# Reshaping a minibinder against an McjB domain

The target is the C-terminal domain-containing protein of the microcin J25-processing McjB family from Marispirochaeta aestuarii, and the starting design is a 64-residue minibinder. Nothing here is measured in the lab: all structures and outcomes are computational, predicted by a model.

Target sequence: MKVLLKLSIERFKKFFLLTSAEKYLFLSSWLWLSRVRKSLRKKPFKTVLSNVNKLAEKRKSVSNVKISADDISLAVERCSGIFHGNCDCLPKALAGRILFARYGYNTVLRIGAVRSSGSDFTAHAWLESDGKIVVGDIPGIKDFKLFEGIEGVLF

Starting design: NLKVLRRYNFYEGIVIFVAKFKDKLYLALVDVRDNEFVFASEKDAIEEDIKKIEKKVLEEVKKQ

In silico complex, binder last:
């Protein structure tokens, strides 16, 4: 039996053993991540950010189920699909903003860039809650220069 | 004096430009599908300089 088939069977079994709340979290994470990716392809960036912010506020604390921030973070990171690295950081942060709000968490979307060697730059998007990075943590993130006007323009 | 140093394709039609002007670095986020424009800059950036950078960055977009 191939290792890949065995791993697939084990993941399938784990899903069925999850509580109803955990199943909802994984399925809704997948759904919101997919919807955000589609929106980013089809709609202007400002419109997507505005809609995500409206959804997060409108749906704030609609669930009374206690889910830890770490479990929400894990669900969002695991549902990160075929695309990895910086290409997926923006959809993850946006989907996370909606999901964290559902369970009563406050979040702040960050977009920033850092100078590496010479004139090279790397850009990244992430989500913070209570001063902690909950989605999109990477090494050296403290050194990123934030887009200064994002809160003023986007909110 | 004003120079665009780097273009970074962040996500789909969202592009980040790095520009140097008056010994300061500026980051400009542009949605190339519309005219949305956002800045990140060093302390004490003036509006007049930001407008010049915006114009230059939009010219760079059109070169594509």
């Amino acid at each position: 039996m191939k290792v890949l088939l065995k791993l697939s069977i084990e993941r399938f079994k784990k899903f069925f053993l999850l509580t109803s709340a955990e199943k909802y979290l994984f399925l809704s994470s997948w759904l919101w991540l997919s919807r955000v990716r589609k929106s980013l392809r089809k709609k202007p960036f400002k419109t997507v950010l505005s809609n995500v912010n409206k959804l997060a506020e409108k749906r704030k604390s609609v669930s009374n189920v206690k889910i830890s921030a770490d479990d929400i973070s894990l669900a969002v990171e695991r549902c990160s699909g075929i695309f990895h690295g910086n290409c997926d950081c923006l959809p993850k942060a946006l989907a996370g903003r909606i999901l964290f709000a559902r369970y009563g968490y406050n979040t702040v979307l960050r977009i920033g860039a850092v100078r590496s060697s010479g004139s090279d730059f790397t850009a990244h998007a992430w989500l913070e809650s209570d001063g902690k990075i909950v989605v999109g943590d990477i090494p050296g993130i403290k050194d990123f220069k934030l887009f200064e006007g994002i809160e003023g323009v986007l909110f | 004096n004003l120079k665009v140093l780097r273009r970074y394709n962040f996500y789909e039609g969202i592009v980040i430009f790095v520009a140097k002007f008056k010994d300061k670095l500026y980051l400009a986020l542009v949605d190339v599908r519309d005219n949305e424009f956002v800045f990140a800059s060093e302390k004490d950036a003036i509006e007049e300089d930001i407008k010049k950078i915006e114009k230059k960055v939009l010219e760079e977009v059109k070169k594509q």

The binder meets the target with four strands and their loops. Its Phe10 sits among target Leu90, Ile111 and Ala123, while its Ile14, Leu27 and Leu29 cover target Phe45 and Phe147. Polar contacts surround this oily center. Each mutant is compared with the parent sequence, meaning the best design so far.

## p.Leu29Gln

Binder Leu29, on the third strand, rests against target Phe45 and Phe147. Would you expect glutamine here to help the binder engage the target?

No, it should hinder engagement severely. The model no longer places the binder with confidence, probably because a polar amide is a poor partner for those aromatic rings.

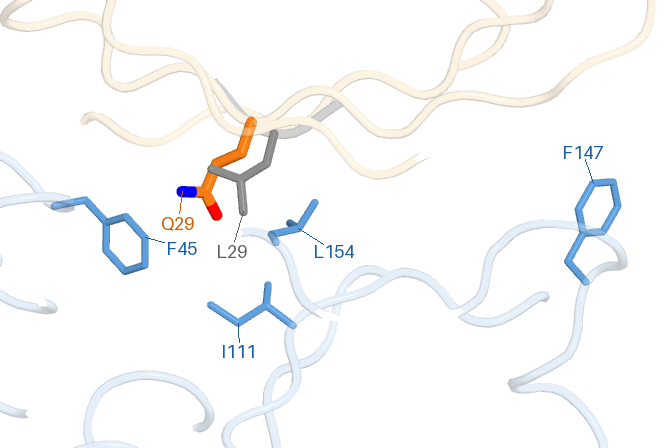
The p.Leu29Gln site near target Phe45, Ile111 and Phe147, with the old side chain gray, the new one orange and target residues blue. Only one of the repeated predictions is pictured each time, with dashes for its possible hydrogen bonds; some don't hold up in repeat predictions, and the text doesn't count them.

## p.Tyr11Phe and p.Asp34Glu

The binder's first-strand Tyr11 touches target Leu40, Leu90 and Pro91, and its loop residue Asp34 touches target Pro44. What does this pair of changes do to binding?

Nothing notable; predicted binding holds steady. Phe11 shifts from Leu90 toward target Arg37 and Arg41, and Glu34 stays on Pro44. Both changes preserve the basic chemistry, which may explain the tolerance.

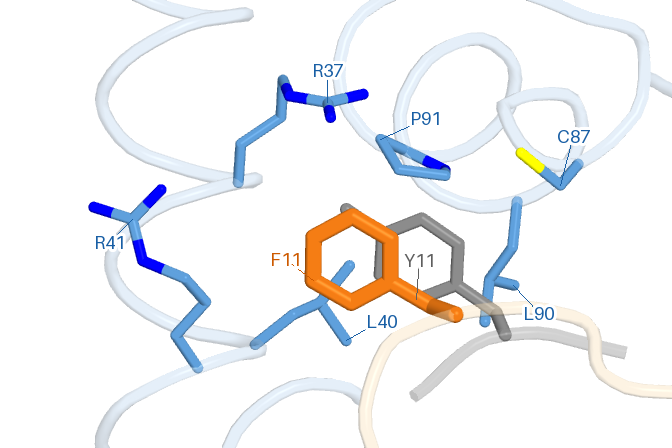
The p.Tyr11Phe change beside target Arg37, Leu40, Arg41, Leu90 and Pro91.

## p.Arg33Trp

From a binder loop, Arg33 hydrogen-bonds to the backbone of target Leu40, Arg41 and Lys43. Is tryptophan here harmful or helpful to the complex?

Very harmful, by prediction, and no reliable binding position emerges. Arginine can donate hydrogen bonds to several carbonyls where this target helix ends, a job a rigid indole probably cannot do.

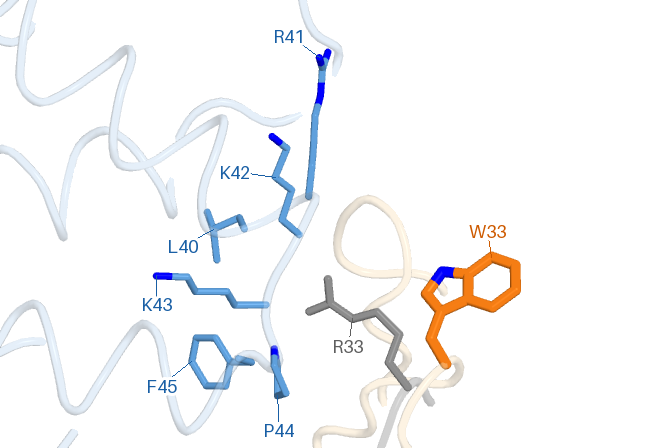
The p.Arg33Trp change and target Leu40 through Phe45.

## p.Arg6Glu and p.Ile14Trp

Binder Arg6, on the first strand, forms a salt bridge with target Asp120. Binder Ile14, on the second, touches target Phe45. Would you expect these changes to help engagement?

No, they should hinder it greatly, and the modelled placement becomes uncertain. Glutamate may repel Asp120, or tryptophan may crowd Phe45; the mutant cannot separate the two.

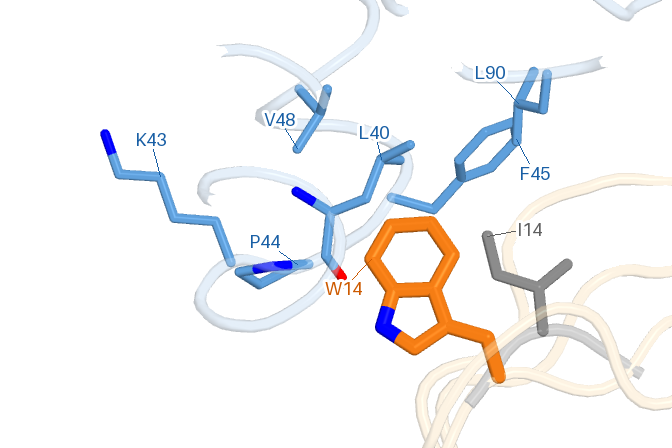
The p.Ile14Trp change near target Leu40, Phe45, Val48 and Leu90.

## p.Tyr11Phe alone

Binder Tyr11, still against target Leu40, Leu90 and Pro91, now loses its hydroxyl with no accompanying change. What does that do to binding?

Predicted binding is about the same. The ring again keeps Leu40 and Pro91 and trades Leu90 for target Arg37 and Arg41, so the hydroxyl looks dispensable. The starting design remains the parent sequence.

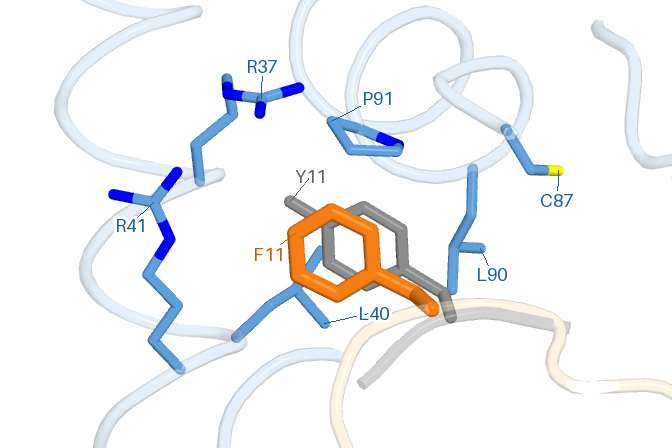
The p.Tyr11Phe change with target Leu40, Cys87, Leu90 and Pro91.

## p.Ala40Val

Binder Ala40 lies on the fourth strand, touching target Phe147. Is valine harmful or helpful to the complex?

Helpful, with a large predicted gain, and this mutant becomes the parent sequence. Val40 makes a backbone-to-backbone hydrogen bond with target Glu148. Nearby, binder Phe39, Ser41 and Lys43 pick up target Leu49, Lys145 and Glu148, respectively. Valine favors strand geometry, so it may settle this whole edge against the target.

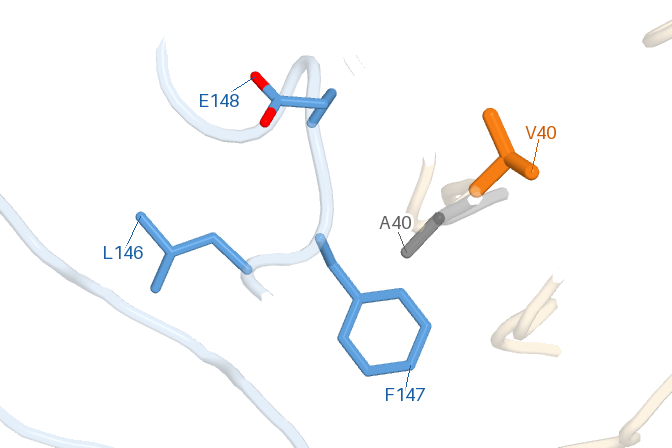
The p.Ala40Val change alongside target Leu146, Phe147 and Glu148.

## p.Tyr8Phe and p.Asp34Tyr

In the parent sequence, first-strand Tyr8 touches target Phe121 and Thr122, while Asp34 touches target Pro44. Would you expect this pair to help engagement?

Yes, it should help, and both changes carry forward. Phe8 keeps Phe121. Tyr34 lies against target Lys43 and Pro44 and hydrogen-bonds to the backbone of target Lys42, while binder Glu36 and Phe37 gain hydrogen bonds with target Lys46. Fuller coverage of that loop is a plausible cause, though neither change is tested alone.

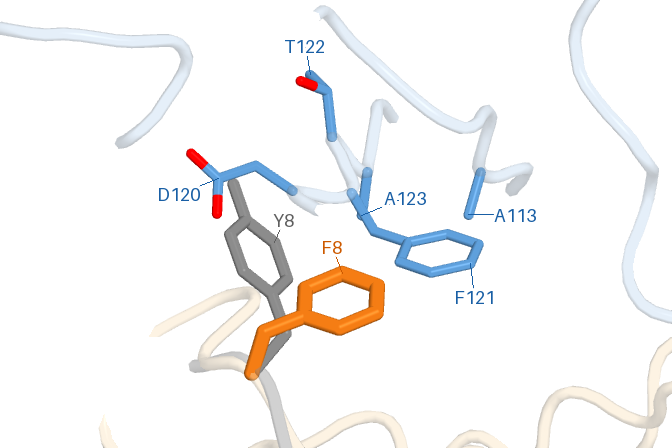
The p.Tyr8Phe change near target Phe121, Thr122 and Ala123.

## p.Phe39Gln

Binder Phe39, on the fourth strand, spreads across target Leu49, Phe147, Gly149, Ile150 and Val153. What does glutamine do to binding?

Little, according to the model. Gln39 retains Phe147 and hydrogen-bonds to the backbone of target Glu148, while binder Val40 loses its own bond there. The contacts do not explain why giving up so much packing costs so little.

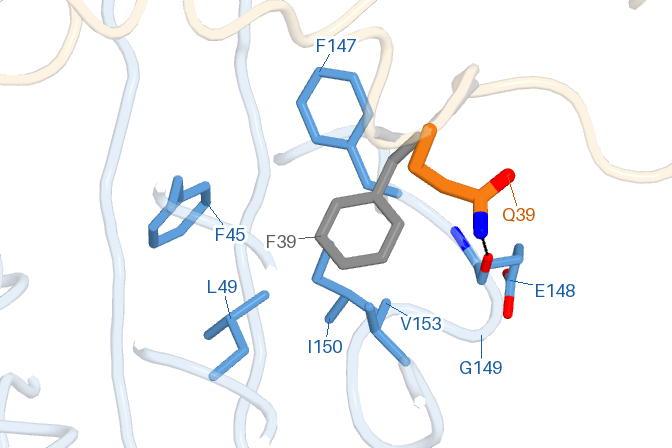
The p.Phe39Gln change among target Leu49, Phe147, Glu148, Ile150 and Val153.

## p.Ser41Trp

Binder Ser41 sits in the loop after the fourth strand, against target Lys145 and Phe147. Is tryptophan harmful or helpful?

Harmful, the model predicts. Trp41 adds contact with target Leu146, but the hydrogen bond from binder Val40 to target Glu148 disappears, as does the salt bridge from binder Glu42 to Lys145. The bulky ring probably pushes its neighbors out of position.

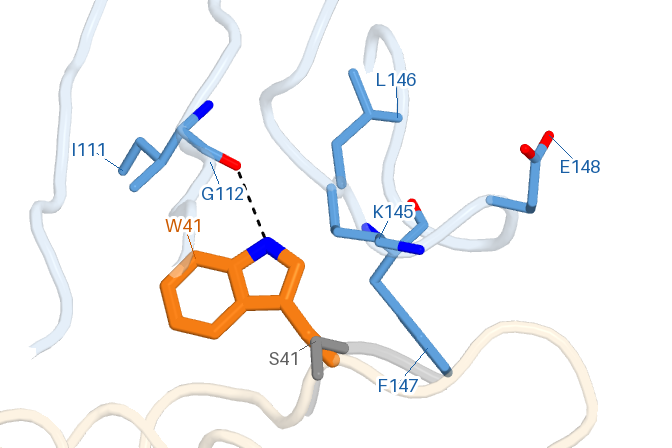
The p.Ser41Trp change beside target Lys145 through Glu148.

## p.Phe8Ile, p.Phe39Tyr and p.Ser41Phe

Binder Phe8 touches target Phe121, binder Phe39 covers the patch around target Ile150, and binder Ser41 meets target Lys145 and Phe147. Would you expect these changes to help?

No, they should hinder engagement. Ile8 keeps Phe121, Tyr39 finds no lasting contact, and Phe41 touches only target Leu146. Binder Arg6 also lets go of target Ser119. Bulk at position 41 is again a suspect, but any of the three could contribute.

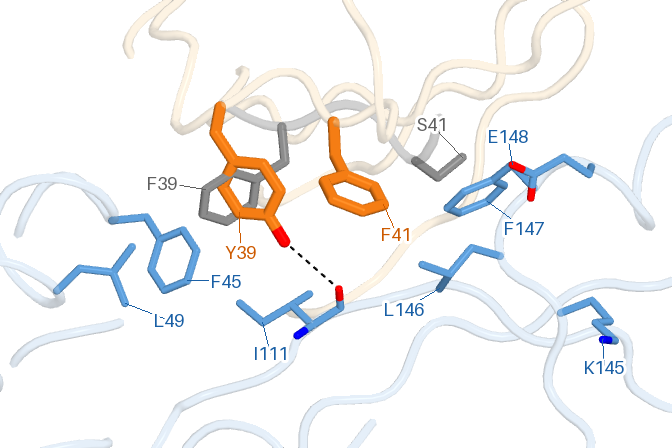
The p.Phe39Tyr and p.Ser41Phe changes near target Leu49, Lys145, Leu146 and Phe147.

## p.Tyr11Leu, p.Asp31Ser and p.Tyr34Trp

Binder Tyr11 contacts target Leu40, Cys87, Leu90 and Pro91. The binder's third-strand Asp31 hydrogen-bonds to the backbone of target Phe45, and its Tyr34 to that of target Lys42. What do these changes do to binding?

They weaken predicted binding sharply. Leu11 reaches only Leu90, Ser31 just grazes Phe45, and Trp34 lies on the target loop without the hydrogen bond. Binder Arg33 also loses its bonds to target Leu40 and Lys43. Several anchors seem to loosen together, so no single change can be blamed.

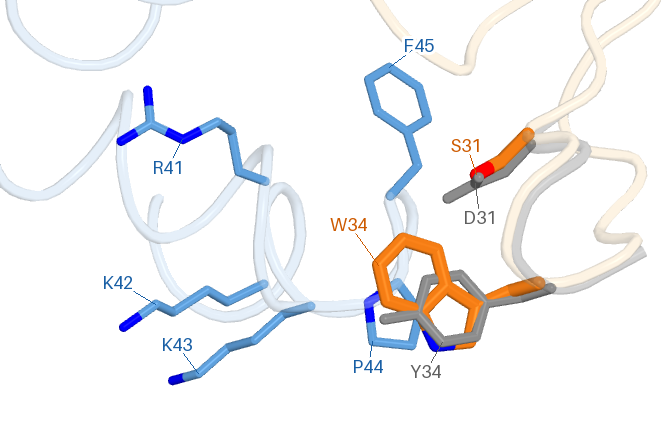
The p.Tyr34Trp and p.Asp31Ser changes along target Arg41 through Phe45.

## p.Ile16Val, p.Leu25Glu and p.Glu47Gln

The binder's second-strand Ile16 touches target Phe147, and its third-strand Leu25 has a backbone hydrogen bond with target Lys145. Glu47, in the binder's helix, makes no consistent target contact. Is this trio harmful or helpful?

Helpful in the model, and all three join the parent sequence. Val16 keeps Phe147 and Gln47 stays off the interface. Glu25 retains the backbone bond and adds a salt bridge with target Arg115, the likeliest source of the gain, although it is not isolated.

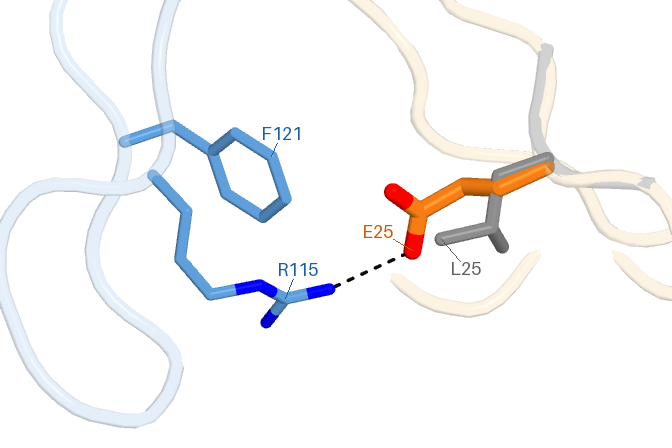
The p.Leu25Glu change with target Arg115 and Phe121.

## p.Leu27Phe and p.Ser41Thr

Binder Leu27, on the third strand, touches target Ala113, Phe121 and Phe147, while binder Ser41 meets target Lys145 and Phe147. Would you expect these larger residues to help?

No, predicted engagement seems unaffected. Phe27 extends to target Val114 and Lys145, and Thr41 to target Leu146, but binder Glu42 loses its salt bridge. Gains and losses may cancel.

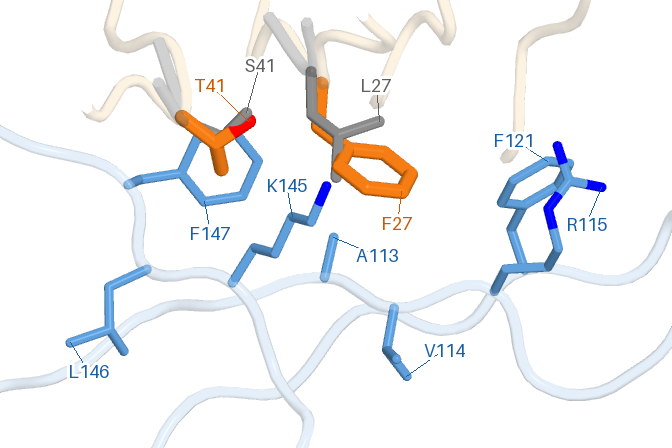
The p.Leu27Phe and p.Ser41Thr changes near target Ala113, Phe121, Lys145 and Phe147.

## p.Arg6Phe, p.Ile14Tyr and p.Glu42Arg

Binder Arg6 now hydrogen-bonds to the side chain and backbone of target Ser119. Binder Ile14 touches target Phe45, and binder Glu42 pairs with target Lys145. What do these changes do to binding?

They greatly weaken predicted binding. Phe6 stays against Ser119 without hydrogen bonds, Tyr14 spreads onto target Leu40 and Leu90, and Arg42 puts a positive charge next to Lys145. Lost bonds, crowding and repulsion could each play a part.

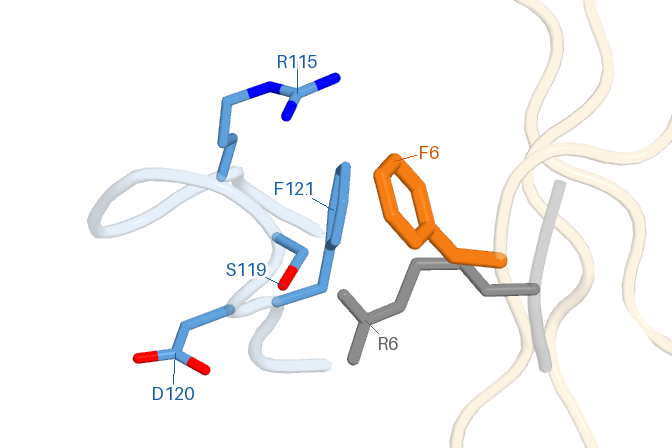
The p.Arg6Phe change near target Arg115, Ser119, Asp120 and Phe121.

## p.Arg6His, p.Glu36Ile and p.Phe37Gln

Binder Arg6 holds target Ser119 and Phe121. On the binder's fourth strand, Glu36 touches target Lys46 and Phe37 forms a backbone hydrogen bond with it. Is this combination harmful or helpful?

It is predicted to be harmful. His6 hardly reaches either partner, Ile36 moves to target Pro44, and Gln37 touches Lys46 without the bond. Binder Val38 also slips off target Phe45 and Lys46. The loss may come from either site, or both.

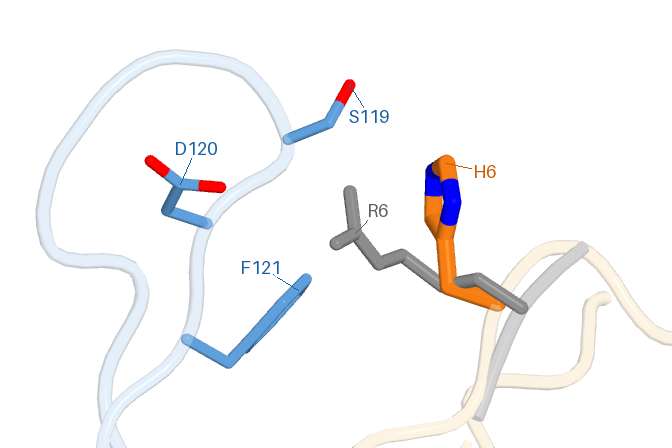
The p.Arg6His change beside target Ser119, Asp120 and Phe121.

## p.Phe39Gly and p.Lys56Arg

Binder Phe39 covers the hydrophobic patch that includes target Leu49, Ile150 and Val153, while Lys56 in the binder's helix has no stable target contact. Would you expect these changes to help?

No, modelled engagement is essentially unchanged. Gly39 only brushes target Phe147 and Glu148, and Arg56 stays off the interface. Together with the glutamine result, this suggests the ring at position 39 contributes less than its contacts imply.

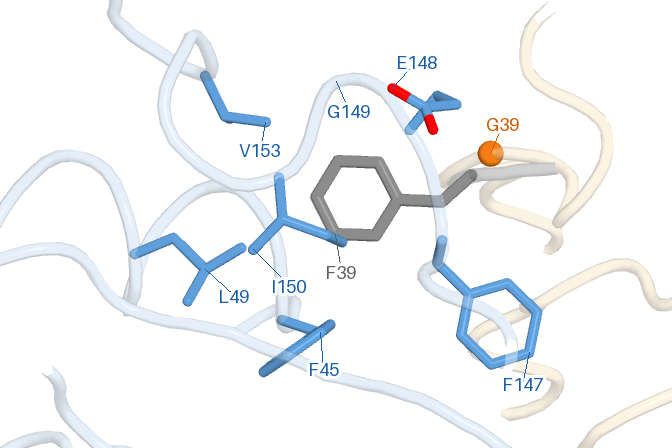
The p.Phe39Gly change near target Leu49, Phe147, Ile150 and Val153.

## p.Ser41Thr alone

Binder Ser41 still rests on target Lys145 and Phe147. What does threonine by itself do to binding?

Nothing notable is predicted, so the parent sequence stands. Thr41 keeps both contacts and adds target Leu146. This position seems to have room for a methyl group, though not for tryptophan's ring.

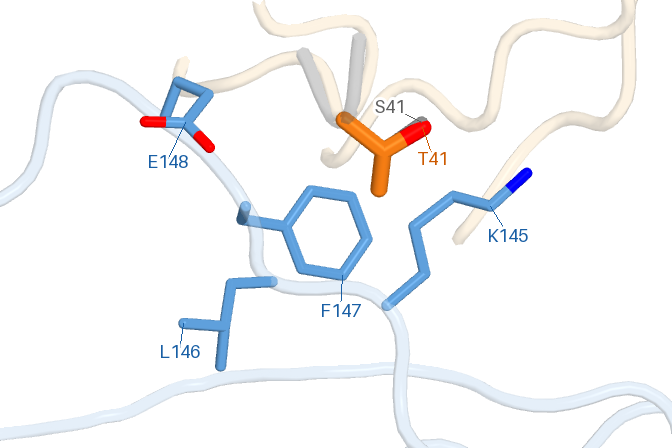
The p.Ser41Thr change with target Lys145 through Glu148.

## What this target wants

The best design carries p.Tyr8Phe, p.Ile16Val, p.Leu25Glu, p.Asp34Tyr, p.Ala40Val and p.Glu47Gln. Its interface is modelled with confidence, and its predicted binding is far better than the starting design's.

Final design: NLKVLRRFNFYEGIVVFVAKFKDKEYLALVDVRYNEFVFVSEKDAIQEDIKKIEKKVLEEVKKQ

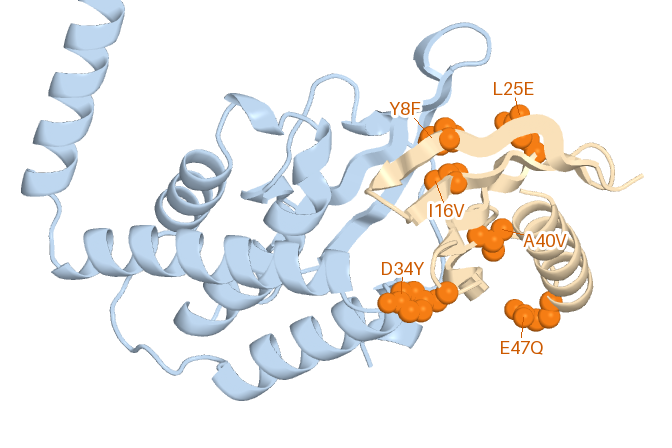
The final complex, with the target pale blue, the binder pale orange and side chains that differ from the start as orange spheres.

The predictions favor a hydrophobic center, with binder Leu29 and its neighbors at positions 14, 16 and 27 covering target Phe45 and Phe147. Binder Phe10 and a tyrosine or phenylalanine at 11 occupy the region around target Leu90. The clearest single predicted gain is valine at binder position 40, beside target Glu148.

Around that center, the predictions favor keeping binder Arg33 against the target backbone from Leu40 to Lys43. With less certainty, because they were varied only in combinations, they also favor binder Arg6 by target Ser119, Asp31 by target Phe45, Tyr34 on target Lys42 to Pro44, and acids at 25 and 42 facing target Arg115 and Lys145.

In the model, binder position 41 fares best as serine or threonine, while 39 tolerates glutamine or glycine. The changes to avoid are a polar residue at 29 and tryptophan at 33 or 41. Large rings at 14 and a positive charge at 42 also deserve caution, since they appear only in mutants with much weaker predicted binding.